# An antibody against a Nocardioides SCP domain

The target is an SCP domain-containing protein from an unclassified Nocardioides, and this sequence may be just one domain of it.

Target: MFNNVLESAAVLLTNTKRALAGCRPLRINTDLRQAARNHSRRMAQAGVMSHQLPGEMRLGRRITASGYTGWTRVAENIAAGFNTAPRVMSAWWASYSHHRNIADCSLREIGIGVVWTGRRMYWTQDFGRR

Starting antibody Fv: VH: QVQLVQSGAEVKKPGASVKVSCKASGYTFTGLTIHWVRQAPGQRLEWMGWINADDGYTKYSQKFQGRVTITRDTSASTAYMELSSLRSEDTAVYYCAGYKYDPKRGEIKEYWGQGTLVTVSS VL: DIQMTQSPSTLSASVGDRVTITCRASQSGFNIPAWYQQKPGKAPKLLIYDTSKLQSGVPSRFSGSGSGTEFTLTISSLQPDDFATYYCQQILGFLVTFGQGTKVEIK

Co-folded model of the target and the binder:
Amino acid sequence: MFNNVLESAAVLLTNTKRALAGCRPLRINTDLRQAARNHSRRMAQAGVMSHQLPGEMRLGRRITASGYTGWTRVAENIAAGFNTAPRVMSAWWASYSHHRNIADCSLREIGIGVVWTGRRMYWTQDFGRR
Amino acid sequence: QVQLVQSGAEVKKPGASVKVSCKASGYTFTGLTIHWVRQAPGQRLEWMGWINADDGYTKYSQKFQGRVTITRDTSASTAYMELSSLRSEDTAVYYCAGYKYDPKRGEIKEYWGQGTLVTVSS
Amino acid sequence: DIQMTQSPSTLSASVGDRVTITCRASQSGFNIPAWYQQKPGKAPKLLIYDTSKLQSGVPSRFSGSGSGTEFTLTISSLQPDDFATYYCQQILGFLVTFGQGTKVEIK
């Protein structure tokens, strides 16, 4: 099940961390959100955290297939097992590979998708620049 | 080492405008985020807004929205803060503060200008 | 609009004392507090950012903590150089707000 409240809170927190990094805020893009939601659903169904699940397109093609076209840069962070936006943001921020995506000042747009399975929460944070 | 040098003190009448400059010495101007902060005598620090030196993006405090304009000139390595419709309450020291974030190390390098006294009196 | 309230407004302490300054935000949320030190006639100096991360060159006797709407700056053993005014600052959604300040004076 998707959760608009958690997704919106995570966007706010992403932009708050970007302010710390000196980057402009990201705009919510509904195509990126759909791509992120689809990926979180697939991770939840598989019970596996991966940027590319079996039978899934790689990140750039997934994002294009969701309608986010003409992009020059995309990036993705994923997580599982965090029940709140502050907790997942803290985990991403503490990890350099995830932190680097959040603090990339070249990015312009964001979409976040969150799925709760009844036991575990899956998060996808997709970024873009057109 | 980056240093921020601000323009000199100014005396203005109510209703006028003031434009304070903040010149970065050295080659790192375009990597900075520059904030403007003021402090009236004996009062707290007040954040006015910021500008990204690379792309010119600005964000302003709600209190100053409509009266403040922050700009930069990359060829002169200089940021500007202009405050219009001055009142006696705008008498303060105005600081520019630049910082550069290093995401690899998670560190901030921060630099402050010396401050510019703006006095608004009849 | 987020308002920041510091307590106490003034604090008298001796060298060696443990000093705690509290900052309360008017809104619960995902605040990123920072702490600044300012001496008379000088620009502020960043001590702590992102709640608890110590700025390079700041002594380890300074620490920050907190969550939700309450955040603290602690000086574990006050030194002569630490008599100053301290400001909390927070960022939420690119808006920046300072507290009113806490003056730490020699007892």
């Amino acid at each position: 099940m998707f959760n608009n409240v958690l997704e919106s809170a995570a966007v706010l927190l992403t932009n708050t961390k970007r302010a710390l990094a000196g980057c402009r805020p990201l705009r919510i893009n509904t195509d990126l959100r759909q791509a992120a939601r689809n990926h979180s659903r697939r991770m939840a169904q598989a019970g596996v955290m991966s940027h590319q699940l079996p039978g899934e397109m790689r990140l750039g093609r997934r994002i294009t297939a969701s309608g986010y076209t003409g992009w020059t840069r995309v990036a993705e962070n994923i997580a599982a097992g965090f029940n709140t936006a502050p907790r997942v943001m803290s985990a991403w921020w503490a990890s350099y590979s995830h932190h680097r995506n959040i603090a990339d000042c070249s990015l312009r747009e964001i979409g976040i998708g969150v799925v709760w399975t009844g036991r575990r929460m899956y998060w996808t944070q997709d970024f873009g620049r057109r | 080492q980056v240093q921020l040098v601000q323009s000199g003190a100014e005396v203005k009448k109510p209703g006028a405008s003031v434009k304070v400059s903040c010149k970065a010495s050295g080659y790192t101007f375009t990597g900075l985020t520059i904030h403007w902060v003021r402090q009236a005598p004996g009062q707290r620090l007040e954040w006015m807004g910021w500008i990204n030196a690379d792309d010119g993006y600005t964000k302003y405090s709600q209190k100053f929205q409509g009266r403040v304009t922050i700009t930069r000139d990359t060829s002169a390595s200089t940021a500007y803060m202009e405050l219009s419709s001055l009142r006696s309450e705008d008498t303060a020291v105005y600081y520019c503060a630049g910082y550069k974030y290093d995401p690899k190390r998670g560190e901030i390098k921060e630099y402050w200008g010396q401050g510019t006294l703006v006095t608004v009196s009849s | 609009d987020i308002q920041m309230t510091q307590s106490p407004s003034t604090l008298s302490a001796s060298v060696g004392d443990r000093v705690t300054i509290t900052c309360r935000a008017s809104q619960s949320g995902f605040n990123i507090p920072a702490w600044y030190q300012q001496k008379p006639g000088k620009a502020p100096k960043l001590l702590i950012y992102d709640t608890s991360k110590l700025q390079s060159g700041v002594p380890s006797r300074f620490s920050g903590s907190g969550s939700g709407t309450e955040f603290t700056l602690t000086i574990s053993s006050l030194q002569p150089d630490d008599f100053a005014t301290y400001y909390c600052q927070q960022i939420l959604g690119f808006l920046v707000t300072f507290g009113q300040g806490t003056k730490v004076e020699i007892k």

Numbering is sequential along each chain. Binder residues are marked VH or VL, and unmarked residues belong to the target.

The site spans an N-terminal helix, including L12, T16, K17 and L20, the following loop from G22 to P25, and a neighboring helical patch around W93, Y96 and H99. All structures and binding effects here are computed, with no experimental measurement behind them. Each variant is compared with the template, the best design so far.

## The N-terminal helix and its surroundings

The first variant changes D to I at VH position 55 and F to W at VL position 30. The aspartate forms a salt bridge with R24, and the phenylalanine rests against L13 and P86. Predicted binding is sharply reduced, and the antibody cannot be placed reliably. Isoleucine cannot pair with a charge and tryptophan may be too bulky, but either explanation is an inference.

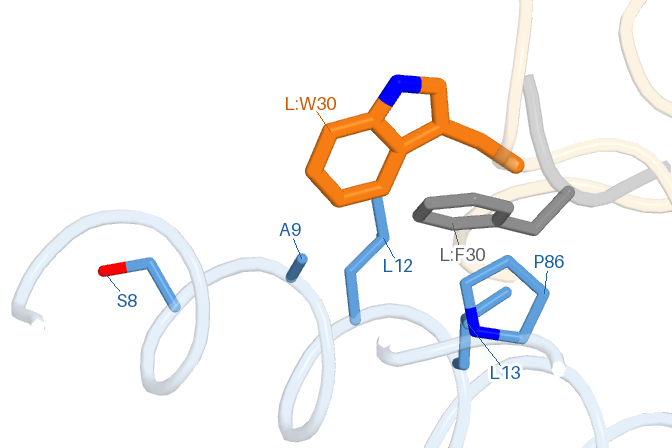
F to W at VL position 30 near L12, L13 and P86, with the old side chain gray, the new one orange and target residues blue. Only one of the repeated predictions is pictured each time, with dashes for its possible hydrogen bonds; some don't hold up in repeat predictions, and the text doesn't count them.

Next come K to R at VH position 104, where lysine lies against Y96, and V to F at VL position 96, where valine makes no lasting contact. Predicted binding is greatly improved, and this becomes the template. The arginine stays on Y96, the phenylalanine reaches A19, and VL I91 gains T16, although VH Y99 loses its hydrogen bond to the L20 backbone. The ring may fill a gap, and arginine's flat end suits an aromatic neighbor, but their effects cannot be separated.

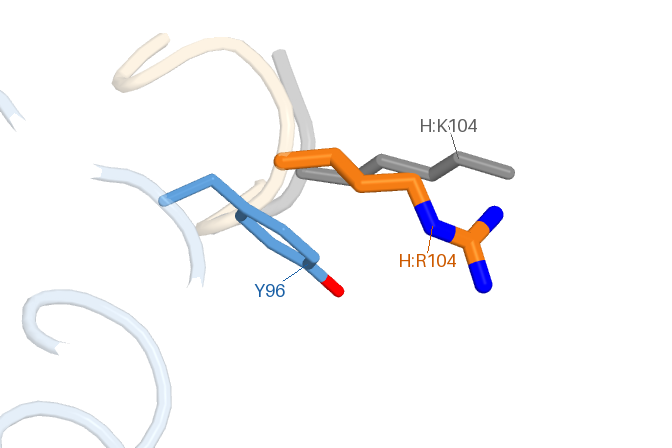
K to R at VH position 104, beside target Y96.

Two VL mutations follow: F to H at position 30, which now touches A9 and L13, and F to L at position 96, which touches A19. Predicted binding is reduced. Histidine meets L12 and L13, leucine finds no stable partner, and VL I91 loses T16. A polar ring may suit this hydrophobic patch poorly, and leucine seems too short for A19.

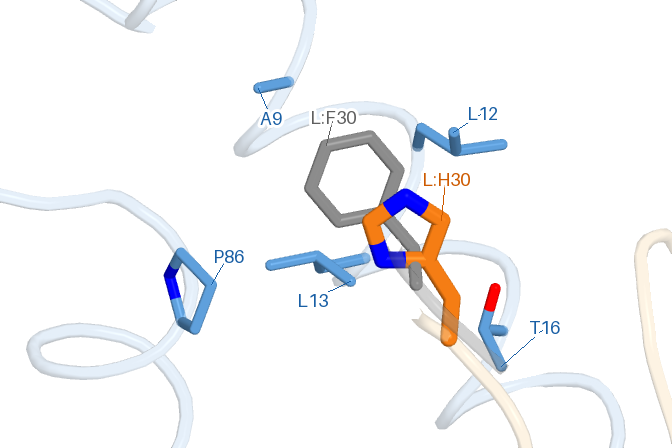
F to H at VL position 30, near A9, L12 and L13.

Another variant pairs T to I at VH position 33, which grazes G22, with L to A at VL position 92, which contacts L12. The result is strongly reduced predicted binding. Isoleucine sits more firmly against G22, while alanine gives up L12 and only brushes T16. Crowding at the glycine or lost hydrophobic contact could be responsible.

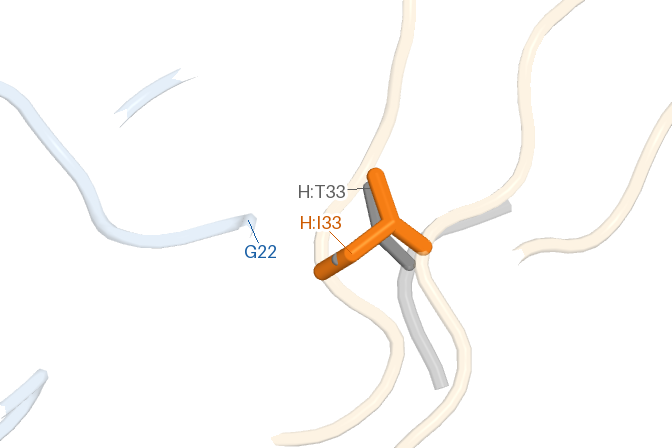
T to I at VH position 33, next to G22.

## The G22–P25 loop and the H99 patch

VH Y101 lies against A21 and W93 and hydrogen-bonds to H99, while VL F94 covers N15, R18, A19, R24 and P25. With Y to F at VH position 101 and F to Y at VL position 94, predicted binding is reduced. The new tyrosine hydrogen-bonds to the N15 and C23 backbones, and VH I108 gains L20. The new phenylalanine keeps A21 and W93 and adds A103, but lacks the hydroxyl for H99. That bond may be worth more than the additions.

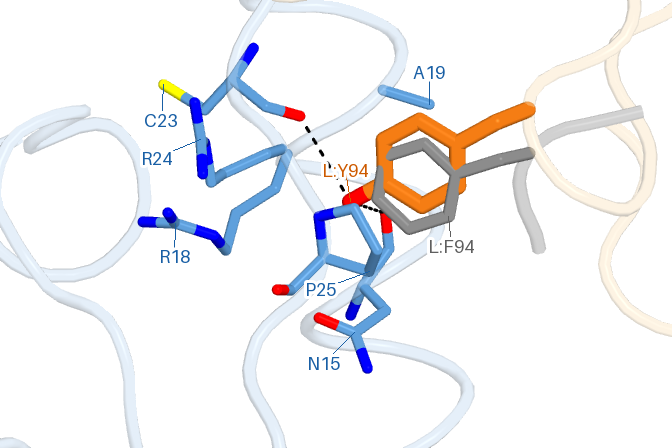
F to Y at VL position 94, among N15, R18, A19, C23, R24 and P25.

In CDR-H2, W to Y at VH position 50 replaces a ring lying on G22, and D to Y at VH position 55 replaces the partner of R24. Here predicted binding is reduced. VH Y50 keeps G22 and bonds to the C23 backbone, while VH Y55 touches C105. Other contacts shift: VH Y57 trades P25 for C23, VH P103 settles against Y96 and H99, and VH Y101 loses A21 and its H99 bond. These gains apparently cannot replace the salt bridge and other lost contacts.

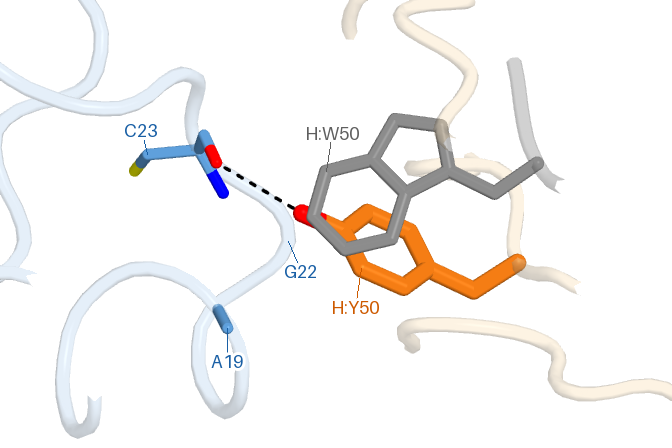
W to Y at VH position 50, near A19, G22 and C23.

VH P103 only skims Y96, H99 and A103, whereas VL F30 sits on A9 and L13. Combining P to F at VH position 103 with F to V at VL position 30 gives reduced predicted binding. The new ring reaches Y96 and R100, but valine makes no consistent contact, probably because it is too short.

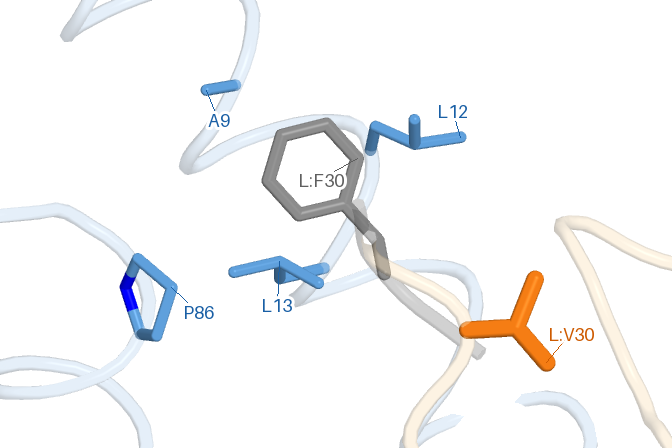
F to V at VL position 30, near A9, L12, L13 and P86.

The next variant takes Y to R at VH position 57, which lies along R24 and P25, and P to K at the lightly engaged VH position 103. Predicted binding is reduced. Arginine bonds to the G22 backbone, the lysine's backbone bonds to H99, and VL I32 gains L13. However, the arginine sits close to the like-charged R24, and the VH D55 salt bridge disappears, as do the contacts of VH W50 with G22 and VH R104 with Y96. Repulsion plausibly disturbs the fit.

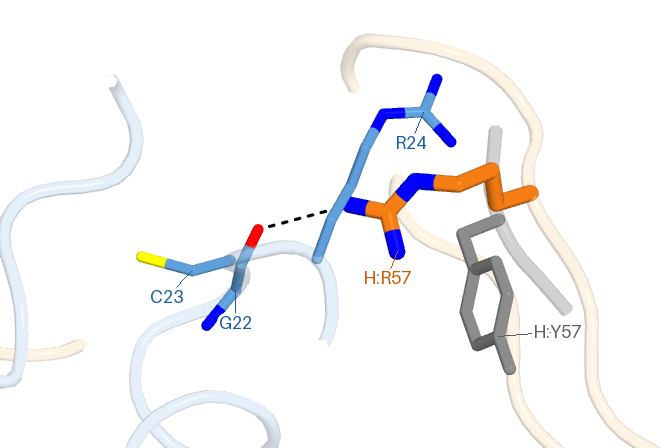
Y to R at VH position 57 near G22, C23 and R24, with the old binder laid onto the new pose.

Y to F at VH position 57, again over R24 and P25, comes with F to L at VL position 96, the contact for A19. This pair shows reduced predicted binding. Phenylalanine preserves both of the tyrosine's contacts, while leucine again misses A19. That makes VL position 96 the likelier cause, though the missing hydroxyl could matter too.

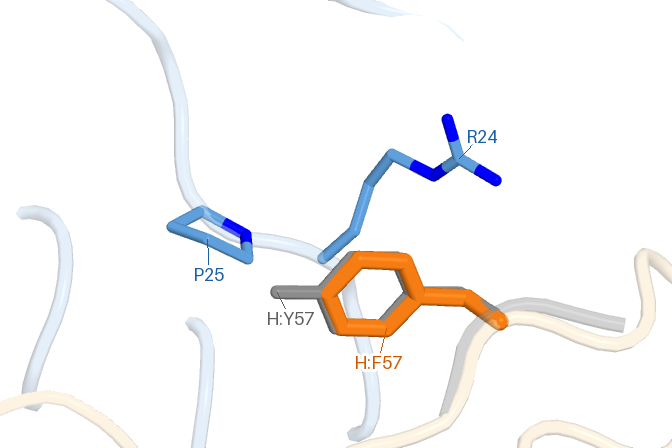
Y to F at VH position 57, beside R24 and P25.

## Along the helix and across to CDR-H3

I to L at VL position 32, which touches T16 and K17, is also tried with F to L at VL position 96, over A19. Predicted binding is reduced. VL L32 keeps both contacts and adds L20, but A19 is lost once more. All three variants with VL L96 fall behind, which suggests that the ring matters, although none tests it alone.

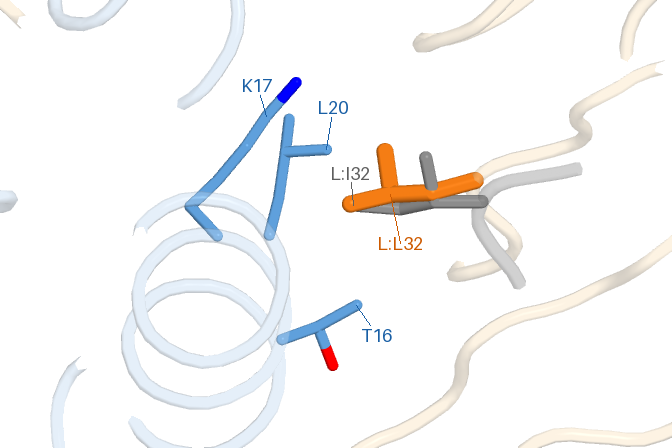
I to L at VL position 32, near T16, K17 and L20.

Two tyrosines then give way to charges: Y to E at VH position 57, over R24 and P25, and Y to R at VH position 101, which contacts A21, W93 and H99. Predicted binding is drastically reduced, with no dependable arrangement of the complex. Although glutamate could in principle pair with R24, removing both rings probably sacrifices too much packing.

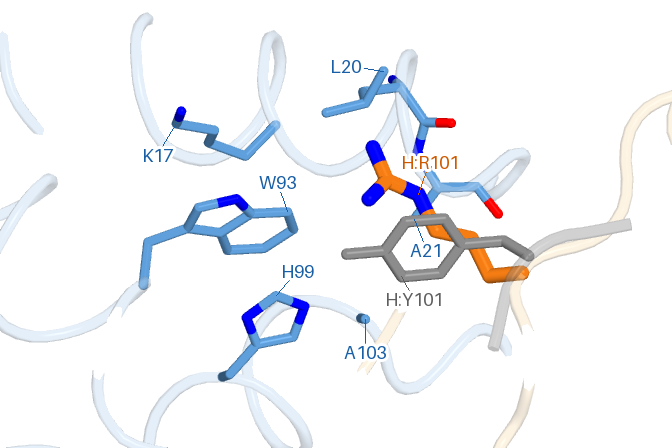
Y to R at VH position 101 near A21, W93 and H99, with the variant laid onto the earlier design's pose.

P to Y at VH position 103, loosely beside Y96, H99 and A103, accompanies L to Q at VL position 92, which contacts L12. Predicted binding is essentially unchanged, so the template stays. Tyrosine reaches Y96 and R100, while glutamine holds no regular contact. A gain and a loss may cancel, or neither may matter much.

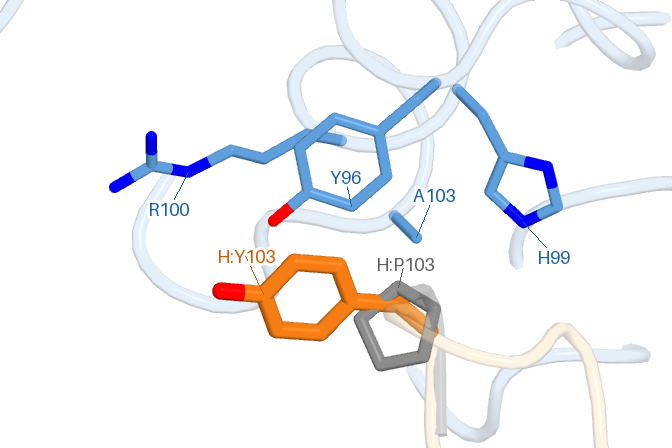
P to Y at VH position 103, near Y96, H99, R100 and A103.

The following variant has T to S at VH position 33, at the edge of G22, and F to L at VL position 30, against A9 and L13. Predicted binding is improved, and both mutations enter the template. Serine still only grazes G22, while leucine contacts A9, L12, L13 and P86. It may fit this patch better than a rigid ring while reaching farther than valine, though serine could also contribute.

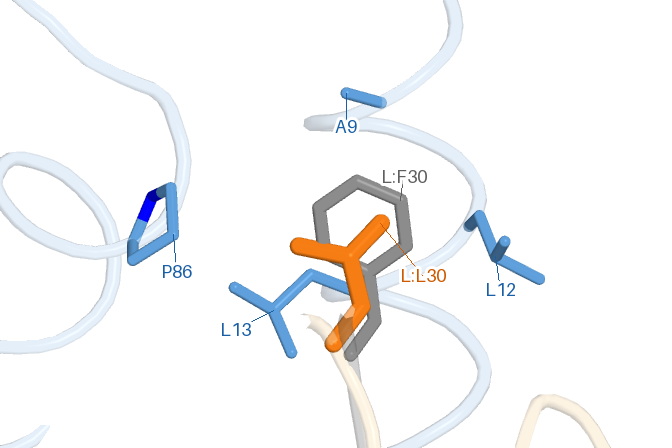
F to L at VL position 30, among A9, L12, L13 and P86.

## The CDR-H3 and CDR-L3 contacts

Y to V at VH position 101 replaces the partner of A21, W93 and H99, and L to P at VL position 92 replaces a partner of L12. Predicted binding is heavily reduced. Valine retains only A21, and proline makes no persistent contact. VL I91 loses T16, VL G93 loses its backbone hydrogen bond to T16, and VL F94 loses R18. Proline may distort CDR-L3, compounding the loss of the tyrosine.

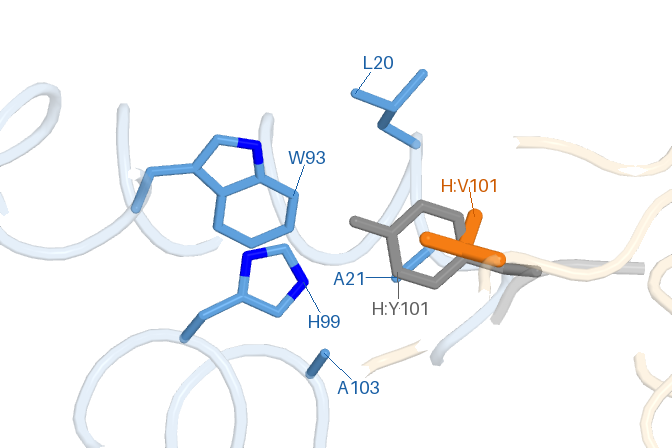
Y to V at VH position 101, near A21, W93 and H99.

P to V at VH position 103 alters the light contact with Y96, H99 and A103, while F to S at VL position 94 removes a ring spread over N15, R18, A19 and C23 through P25. Predicted binding is improved, making this the new template. Valine settles against R100 and A103, VL I32 gains L13, and serine touches only P25. The contacts do not fully explain the gain, but the broadly engaged ring is evidently dispensable in this combination.

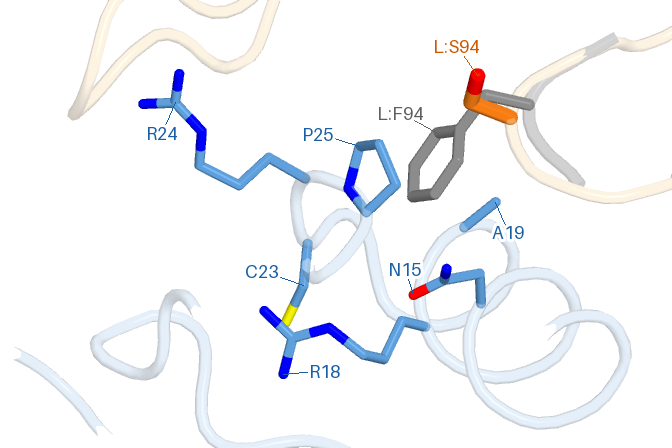
F to S at VL position 94, near N15, R18, A19, C23, R24 and P25.

K to R at VH position 100, which has no stable target contact, is paired with S to A at VL position 94, beside P25. Predicted binding is about the same, and the template is kept. The arginine remains unengaged, alanine keeps P25, and VH Y101 and VH I108 gain L20. The serine hydroxyl seems unnecessary.

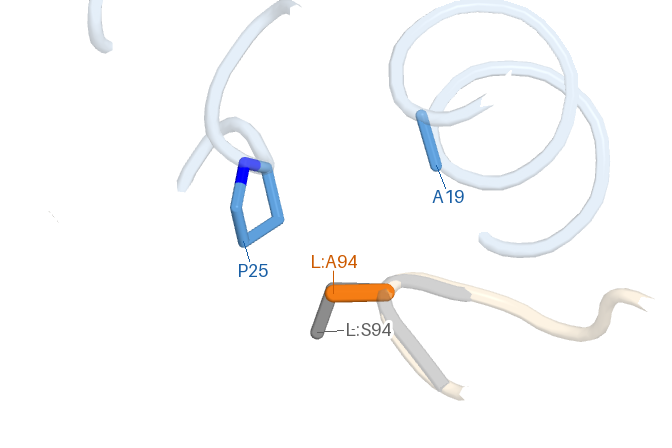
S to A at VL position 94, near A19 and P25.

## What this target wants

The best design carries VH S33, V103 and R104 with VL L30, S94 and F96. Its predicted binding is greatly improved over the start, and its interface is modelled with confidence.

Final Fv: VH: QVQLVQSGAEVKKPGASVKVSCKASGYTFTGLSIHWVRQAPGQRLEWMGWINADDGYTKYSQKFQGRVTITRDTSASTAYMELSSLRSEDTAVYYCAGYKYDVRRGEIKEYWGQGTLVTVSS VL: DIQMTQSPSTLSASVGDRVTITCRASQSGLNIPAWYQQKPGKAPKLLIYDTSKLQSGVPSRFSGSGSGTEFTLTISSLQPDDFATYYCQQILGSLFTFGQGTKVEIK

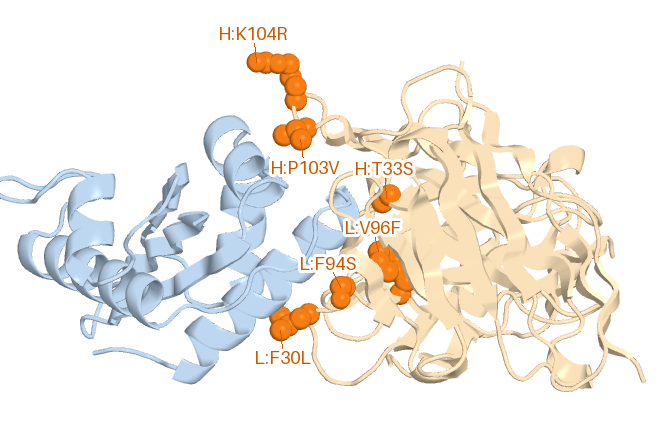
The final complex, with the target pale blue, the binder pale orange and side chains that differ from the start as orange spheres.

Because mutations came in pairs, individual preferences are inferences. Along the N-terminal helix, the predictions favor well-fitted hydrophobic side chains: leucine at VL 30, phenylalanine at VL 96 over A19, and the retained VL I32, I91 and L92. VL D50, never varied, pairs with K17 and hydrogen-bonds to W93, while the VL G93 backbone bonds to T16.

At the loop, they favor an acid at VH 55, which finally pairs with both R24 and R108, and aromatic rings at VH 50 and 57. Small residues suffice at VH 33 and VL 94. On the neighboring patch, they favor tyrosine at VH 101 for W93 and H99, valine at VH 103 and arginine at VH 104.

The same predictions argue against positive charge beside R24, proline or alanine at VL 92, a shorter side chain at VL 96, and giving up the H99 hydrogen bond. Extra contacts alone are a poor guide to predicted binding on this surface.